Mutational analysis of a nanobody designed against a phage-related protein

A helical tyrosine lies at the center of the site considered here, on a phage-related protein from Mycobacteriaceae. Charged and polar side chains flank it on one side, and a more hydrophobic surface lies on the other. The binder is a nanobody of 119 residues. All structures and effects on binding described here are computed by a model, and none has been measured in the laboratory.

Target sequence: MKQIAWAGRALEDLKGFPREIVQRAGYQLFLLQTGELPKGAKPMPRIGSGCLELVVNGNGTWFRLLVAPNVDADTIWVLHCFQKKTNQTAAGDIQLAQQRLRQIP

Starting nanobody sequence: EVQLLESGGGEVQPGGSLRLSCAASGFTLSEYLMSWYRQAPGKQREWVSHIYSDGATDYAESVKGRFTISRDNAKNTLYLQMSSLRAEDTAVYYCARNEWLGNRFVDVWGQGTLVTVKP

A model of the two together, with the target as the first chain:
Amino acid sequence: MKQIAWAGRALEDLKGFPREIVQRAGYQLFLLQTGELPKGAKPMPRIGSGCLELVVNGNGTWFRLLVAPNVDADTIWVLHCFQKKTNQTAAGDIQLAQQRLRQIP
Amino acid sequence: EVQLLESGGGEVQPGGSLRLSCAASGFTLSEYLMSWYRQAPGKQREWVSHIYSDGATDYAESVKGRFTISRDNAKNTLYLQMSSLRAEDTAVYYCARNEWLGNRFVDVWGQGTLVTVKP
Repeated sequence: MKQIAWAGRALEDLKGFPREIVQRAGYQLFLLQTGELPKGAKPMPRIGSGCLELVVNGNGTWFRLLVAPNVDADTIWVLHCFQKKTNQTAAGDIQLAQQRLRQIP
Repeated sequence: EVQLLESGGGEVQPGGSLRLSCAASGFTLSEYLMSWYRQAPGKQREWVSHIYSDGATDYAESVKGRFTISRDNAKNTLYLQMSSLRAEDTAVYYCARNEWLGNRFVDVWGQGTLVTVKP
């Protein structure tokens, strides 16, 4: 089972979300750790090969996790966690995830 | 000390009903993602259902429409209402607390309660 690692402020940002969103995110990350693909996950090749956007919704709110599950054989990196304001992922969120991916040792 | 104690298991005929209870102590149950798992003889433990802190629920496909997870926050107790029971539902049922820290999903297990559905 792969481990979870957090780039930059990703963990702190996620902890600021509503408790039920944190719980939903944890479940989706657990599925990735066991080799399952969470429902609704989207490929995000603009960030990097194999990167995904995880959909974490609750009661009319839309949250997303940008993850790099294949940086190495043992680790899933959570690059960025944010609340989605529109149907499109903002360029700034993609750029932050790209920057954090490049900073992984 | 954090503890989970299941009760309500027993023998039942096919098509029958049981309600399992899980008394939680040492923490506030409603603050956590709480789950039921089960383990049939000779099989791996499998997920059955969970309830999020906001009250939303999810179920394994094999139990949808037959099982209902719920909780009573005043009693700090988790429930699993089982109906239309089948022989394949025979298992030890475990209450579980999930702690999101990224390294384990279930951090506390109950001791389990046996449910036997007679052939």

Numbering is sequential along each chain and follows no antibody scheme. In the starting design, the nanobody's first binding loop, CDR1, meets target Arg19 and Gln23, while CDR2 meets target Glu20, Gln23, Arg24 and the central Tyr27. CDR3 reaches target Trp6, Gly26, Tyr27, Phe30 and Gln33. All mutations are in the nanobody, and each mutant is made from and compared with the working design, meaning the best design up to that point.

For the binder carrying Asp54 to Tyr, in CDR2, the predicted association with the target is strongly disfavored relative to the working design. Asp54 forms a salt bridge with target Arg24 while lying against the similarly charged target Glu20. Tyrosine removes that repulsion, but it also gives up the charge that pairs with the arginine and adds a large ring. Either cost could explain why the mutant cannot be placed reliably on the target.

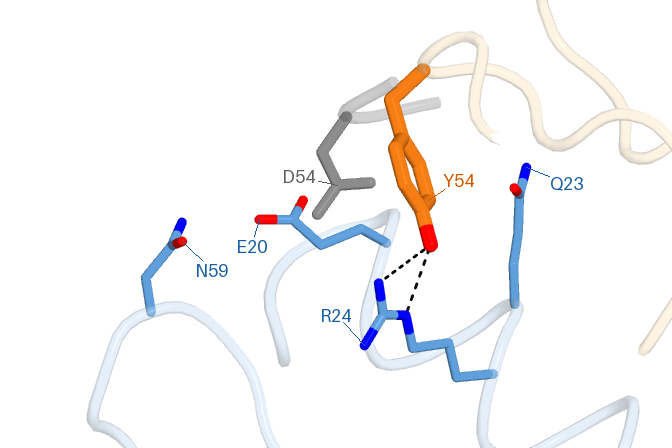
Nanobody Asp54 to Tyr, with the old side chain in gray, the new one in orange, and target Glu20, Gln23, Arg24 and Asn59 in blue. Each close-up shows one of several predicted models, with close polar atoms joined by dashes; the description keeps to bonds found in a majority of the models.

The computed binding outcome for His50 to Leu, in CDR2, is a loss against the working design. Both side chains rest on target Tyr27. In the mutant, nanobody Trp47 also meets target Tyr27 and Phe30, and nanobody Asp58 hydrogen bonds to that tyrosine. However, nanobody Glu31 and Asp54 lose their packing against target Arg19 and Glu20, respectively. The flat histidine ring may seat the binder better across the whole site than a branched aliphatic group does, and His50 is retained.

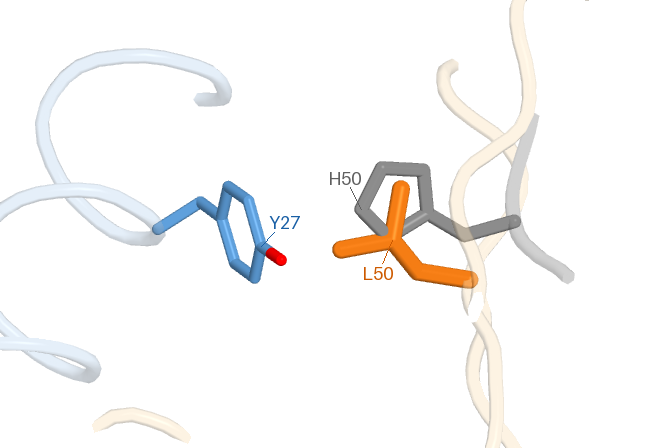
Nanobody His50 to Leu, beside target Tyr27.

With Asp54 to Gln in CDR2 and Phe105 to Ile in CDR3, binding is predicted to be much weaker than for the working design. No dependable binding geometry emerges. Glutamine cannot reproduce the salt bridge to target Arg24, and isoleucine reshapes a side chain that lies against target Tyr27 and Phe30. The two effects cannot be separated here.

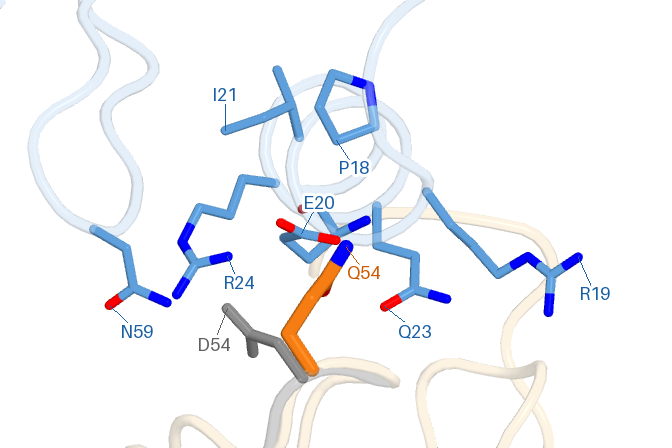
Nanobody Asp54 to Gln, overlaid on the working design's pose, with nearby target residues including Glu20, Gln23 and Arg24.

For the mutant combining Tyr32 to Trp in CDR1 with Tyr52 to Glu in CDR2, the modelled association is far less favorable than for the working design. Tyr32 only grazes target Gln23, whereas Tyr52 lies against both Gln23 and Arg24 of the target. A glutamate might seem a natural partner for that arginine, yet the mutant has no well-defined position. Loss of the ring at 52 is a plausible cause, although added bulk at 32 may contribute.

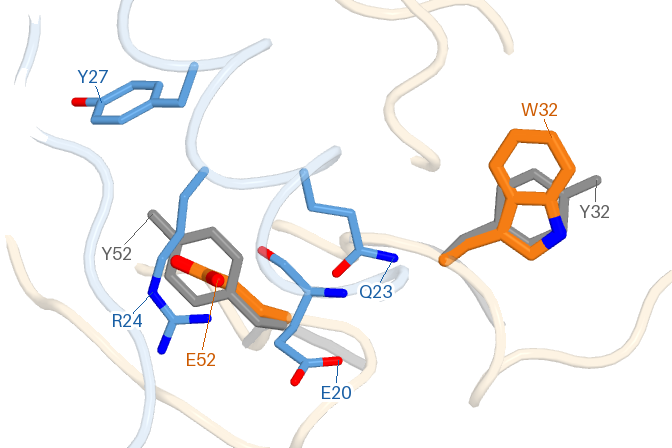
Nanobody Tyr52 to Glu and Tyr32 to Trp, overlaid on the working design's pose, with target Glu20, Gln23, Arg24 and Tyr27.

The predicted outcome for Tyr52 to Leu, with the working design as the point of comparison, is a large loss. Leucine still touches target Gln23 and Arg24, but elsewhere packing is lost between nanobody Glu31 and target Arg19, and between nanobody Trp100 and target Trp6. The backbone hydrogen bond to target Gln33 also passes from nanobody Gly102 to Asn103. These shifts suggest that the tyrosine helps to orient the whole binder in a way that hydrophobic contact alone does not.

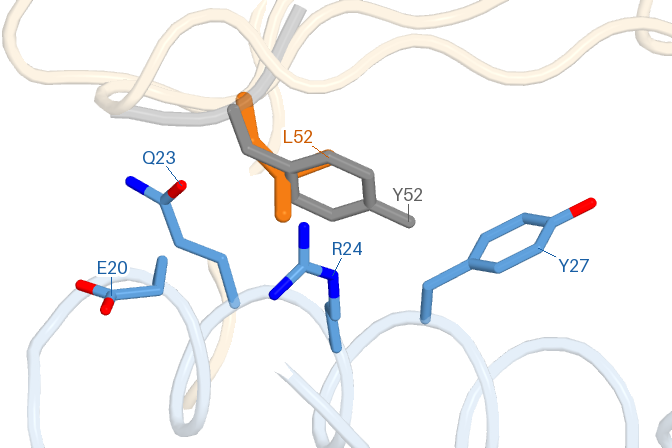
Nanobody Tyr52 to Leu, with target Glu20, Gln23, Arg24 and Tyr27.

With Tyr52 to Val and Asp54 to Glu in place, binding is expected to be much weaker than for the working design. Both original residues engage target Arg24, and the model is unsure where the mutant sits. Valine offers much less surface than tyrosine, while glutamate keeps the negative charge but holds it one carbon farther out. Either change could spoil the fit around the arginine.

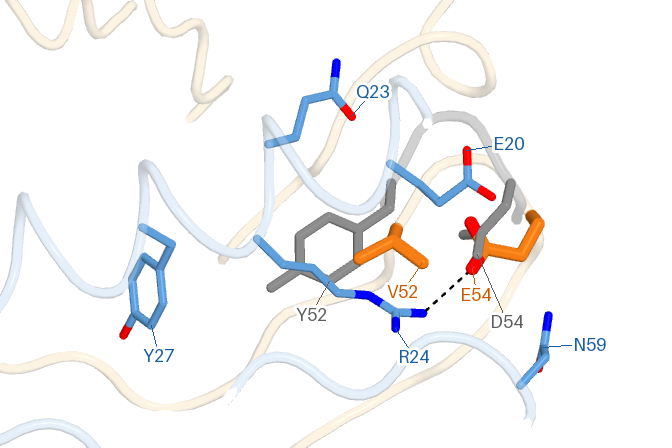
Nanobody Asp54 to Glu and Tyr52 to Val, with target Glu20, Gln23, Arg24, Tyr27 and Asn59.

For the binder carrying His50 to Met and Phe105 to Val, the computed association is strongly disfavored relative to the working design. His50 and Phe105 approach target Tyr27 from different loops, and Phe105 also meets target Phe30. Exchanging these rings for a flexible chain and a short branched one may leave the aromatic patch poorly covered, though the resulting complex is too uncertain to show this.

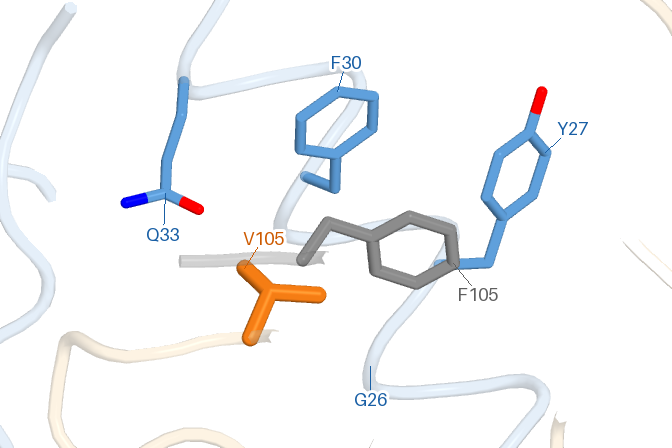
Nanobody Phe105 to Val, with target Gly26, Tyr27, Phe30 and Gln33.

The predicted binding outcome for Glu31 to Asp in CDR1, together with Phe105 to Leu in CDR3, is a gain over the working design. Asp31 preserves the packing and salt bridge with target Arg19 and the backbone hydrogen bond to target Gln23. Leu105 still lies against target Tyr27 and Phe30. What changes is that nanobody Trp100 now packs against target Phe30 and Gln33. The smaller leucine may make room for the tryptophan, or the shorter aspartate may hold its salt bridge more firmly, but neither mutation can be credited alone. Both are carried into the working design.

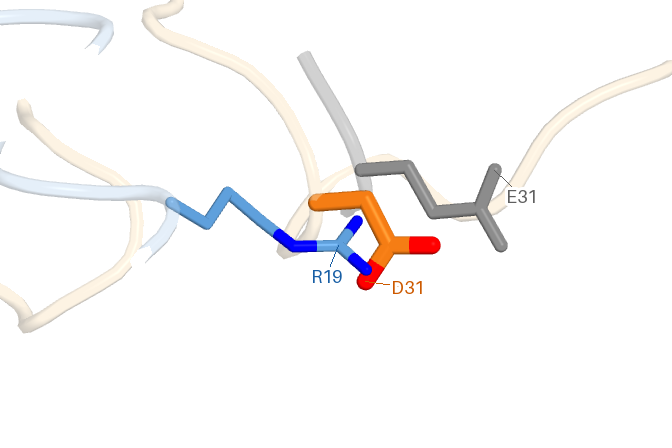
Nanobody Glu31 to Asp, beside target Arg19.

With Trp100 to Phe in CDR3, modelled binding is about the same as for the updated working design. Tryptophan spreads over target Ile4, Trp6, Gly26, Leu29, Phe30 and Gln33, and hydrogen bonds to the last of these. Phenylalanine lacks the indole nitrogen and settles against target Leu14 and Val22 instead, while nanobody Asn103 meets target Ile4 and hydrogen bonds to its backbone. The new contacts appear to offset those lost. The working design keeps Trp100.

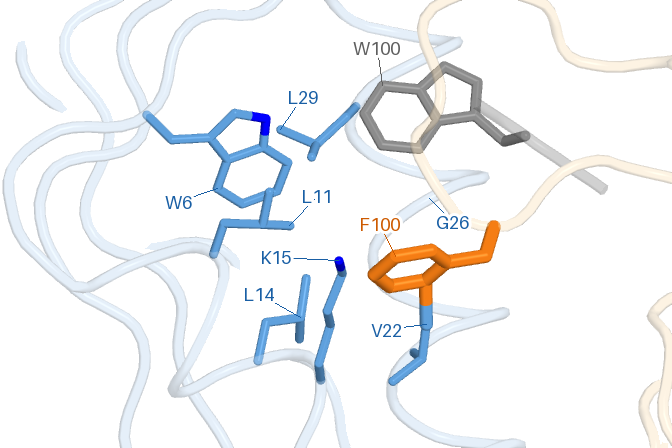
Nanobody Trp100 to Phe, with surrounding target residues including Trp6, Leu14, Val22, Gly26 and Leu29.

For the mutant pairing Leu33 to Ile in CDR1 with Tyr52 to Asp, association is predicted to be far less favorable than for the working design. Leu33 and Tyr52 both press against target Gln23, and the mutant finds no convincing placement. Isoleucine moves a branch closer to the backbone, and aspartate removes the ring that also covers target Arg24, so either could disturb this packing.

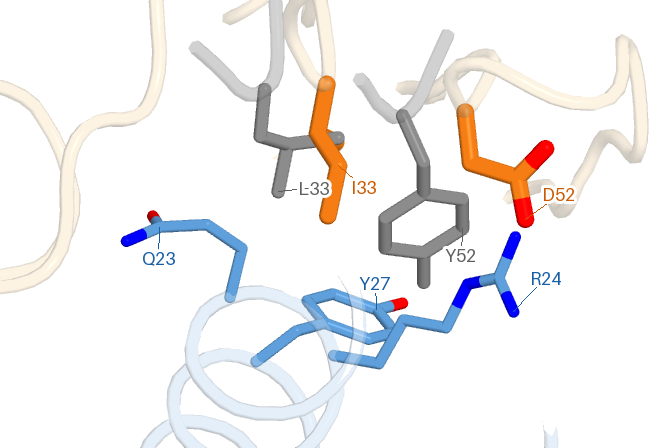
Nanobody Tyr52 to Asp and Leu33 to Ile, with target Gln23, Arg24 and Tyr27.

The computed outcome for Tyr32 to Asn with His50 to Trp is a large loss relative to the working design. The original residues make a glancing contact with target Gln23 and a closer one with target Tyr27, respectively, and the new contacts cannot be assigned reliably. Tryptophan may be too large for the space beside Tyr27, or the change at 32 may unsettle CDR1.

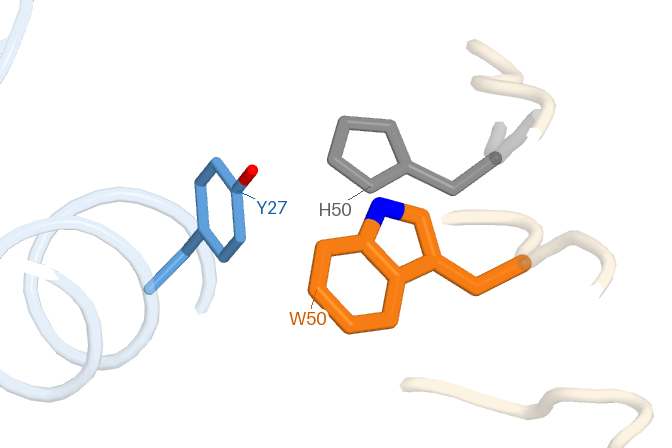
Nanobody His50 to Trp, beside target Tyr27.

With Asp54 to Thr in place, predicted binding is much weaker than for the working design. Threonine replaces the repulsion from target Glu20 with a hydrogen bond but forfeits the salt bridge to target Arg24. Nanobody Asp31 trades its packing on target Arg19 for a backbone hydrogen bond, and nanobody Trp47 and Tyr52 gain contacts with target Tyr27 and Glu20, respectively. Meanwhile, nanobody Trp100 loses its contact with target Phe30 and its hydrogen bond to target Gln33. Because even a small replacement fares poorly, the salt bridge probably outweighs the nearby repulsion.

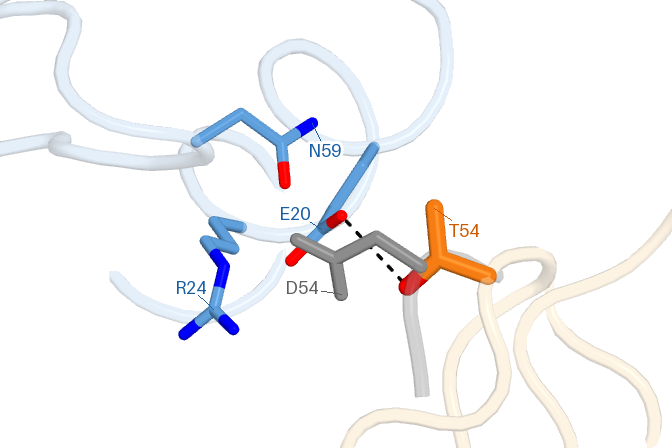
Nanobody Asp54 to Thr, with target Glu20, Arg24 and Asn59.

For the binder carrying Asp54 to Glu along with Arg104 to Asn in CDR3, the modelled association is strongly disfavored relative to the working design. No trustworthy arrangement of the complex is found. Arg104 only brushes target Met1 and Phe30, which suggests that the longer acid at 54 fits poorly beside target Glu20 and Arg24. A role for Arg104 in shaping its loop cannot be excluded, however.

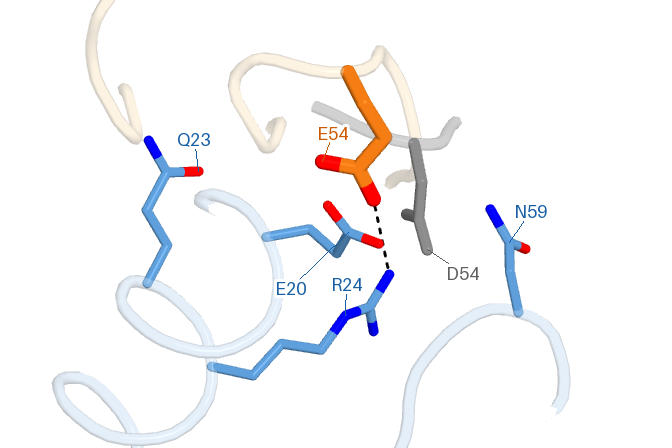
Nanobody Asp54 to Glu, with target Glu20, Gln23, Arg24 and Asn59.

The expected binding outcome for Tyr52 to Ile with Ser53 to Gly, both in CDR2, is a large loss against the working design. Ser53 hydrogen bonds to target Gln23 through both backbone and side chain, next to where Tyr52 rests on the same glutamine. Removing the ring and the serine hydroxyl while making the loop more flexible may explain why the mutant's position is unresolved.

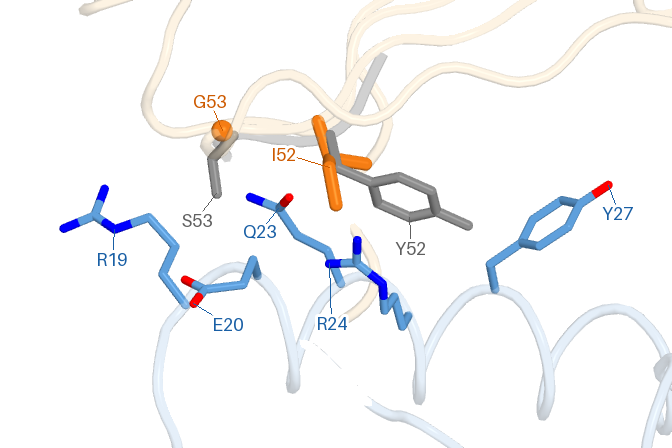
Nanobody Tyr52 to Ile and Ser53 to Gly, overlaid on the working design's pose, with target Arg19, Glu20, Gln23, Arg24 and Tyr27.

With Tyr52 to Gln alone, computed binding is much weaker than for the working design. The model cannot settle on a bound orientation. Glutamine is fairly long and can form hydrogen bonds, but it apparently cannot substitute for the broad, rigid surface that tyrosine presents to target Gln23 and Arg24.

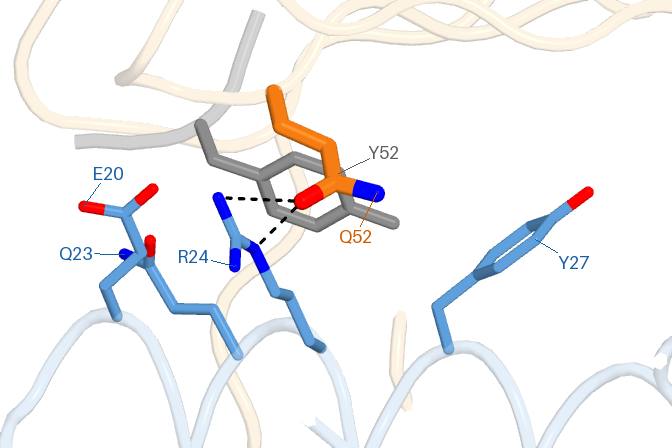
Nanobody Tyr52 to Gln, with target Glu20, Gln23, Arg24 and Tyr27.

For the binder carrying Glu99 to Asn, in CDR3, the predicted association is favored over that of the working design. Neither residue makes a persistent contact with the target, and the only new interaction is between nanobody Leu33 and target Tyr27. Removing a charge next to nanobody Trp100 may alter how the loops settle, but the contacts do not establish a cause. Asn99 is carried forward.

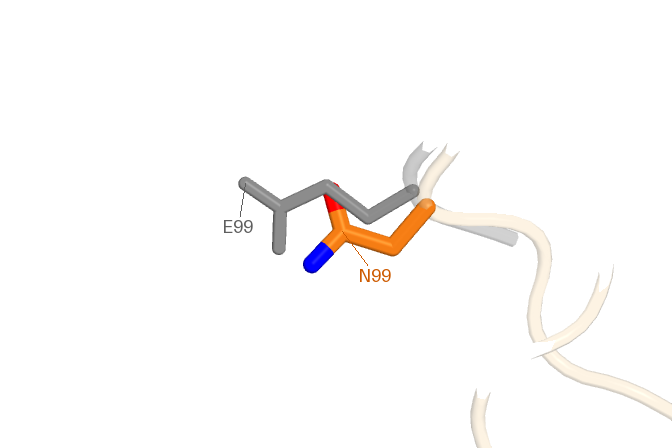
Nanobody Glu99 to Asn, with no target residue near enough to be drawn.

The best design overall combines Glu31 to Asp, Glu99 to Asn and Phe105 to Leu. It is predicted to bind far better than the starting nanobody, and its interface is modelled with confidence, although nanobody framework residue Lys64 lies near the like-charged target Lys39.

Final nanobody sequence: EVQLLESGGGEVQPGGSLRLSCAASGFTLSDYLMSWYRQAPGKQREWVSHIYSDGATDYAESVKGRFTISRDNAKNTLYLQMSSLRAEDTAVYYCARNNWLGNRLVDVWGQGTLVTVKP

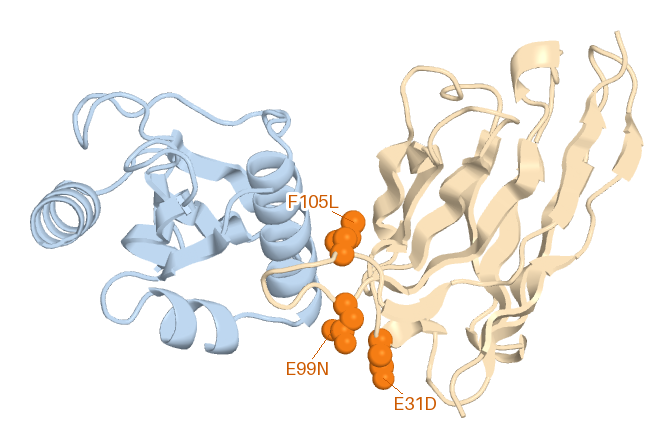
The final complex, with the target in pale blue, the nanobody in pale orange, and the mutated side chains Asp31, Asn99 and Leu105 as orange spheres.

At the polar end of the site, the predictions favor a binder that pairs target Arg19 and Arg24 with acids at positions 31 and 54. Either acid makes the salt bridge at 31, whereas aspartate is preferred at 54 despite the neighboring target Glu20. They also favor tyrosine at 52, lying across target Gln23 and Arg24, with nanobody Leu33 and Ser53 completing the contacts around the glutamine. Neutral residues at 54 and non-aromatic residues at 52 are the clearest things to avoid. Glutamate at 54 also fares poorly, though it is seen only alongside other mutations.

Around target Tyr27 and Phe30, the predictions favor histidine at binder position 50 and, in combination with Asp31, leucine at 105. Isoleucine and valine at 105 appear only in disfavored double mutants, so their own effect is uncertain. The hydrophobic surface near target Trp6 accepts tryptophan or phenylalanine at position 100 about equally, and at the adjacent position 99, neutral asparagine is favored over glutamate even without a lasting contact of its own.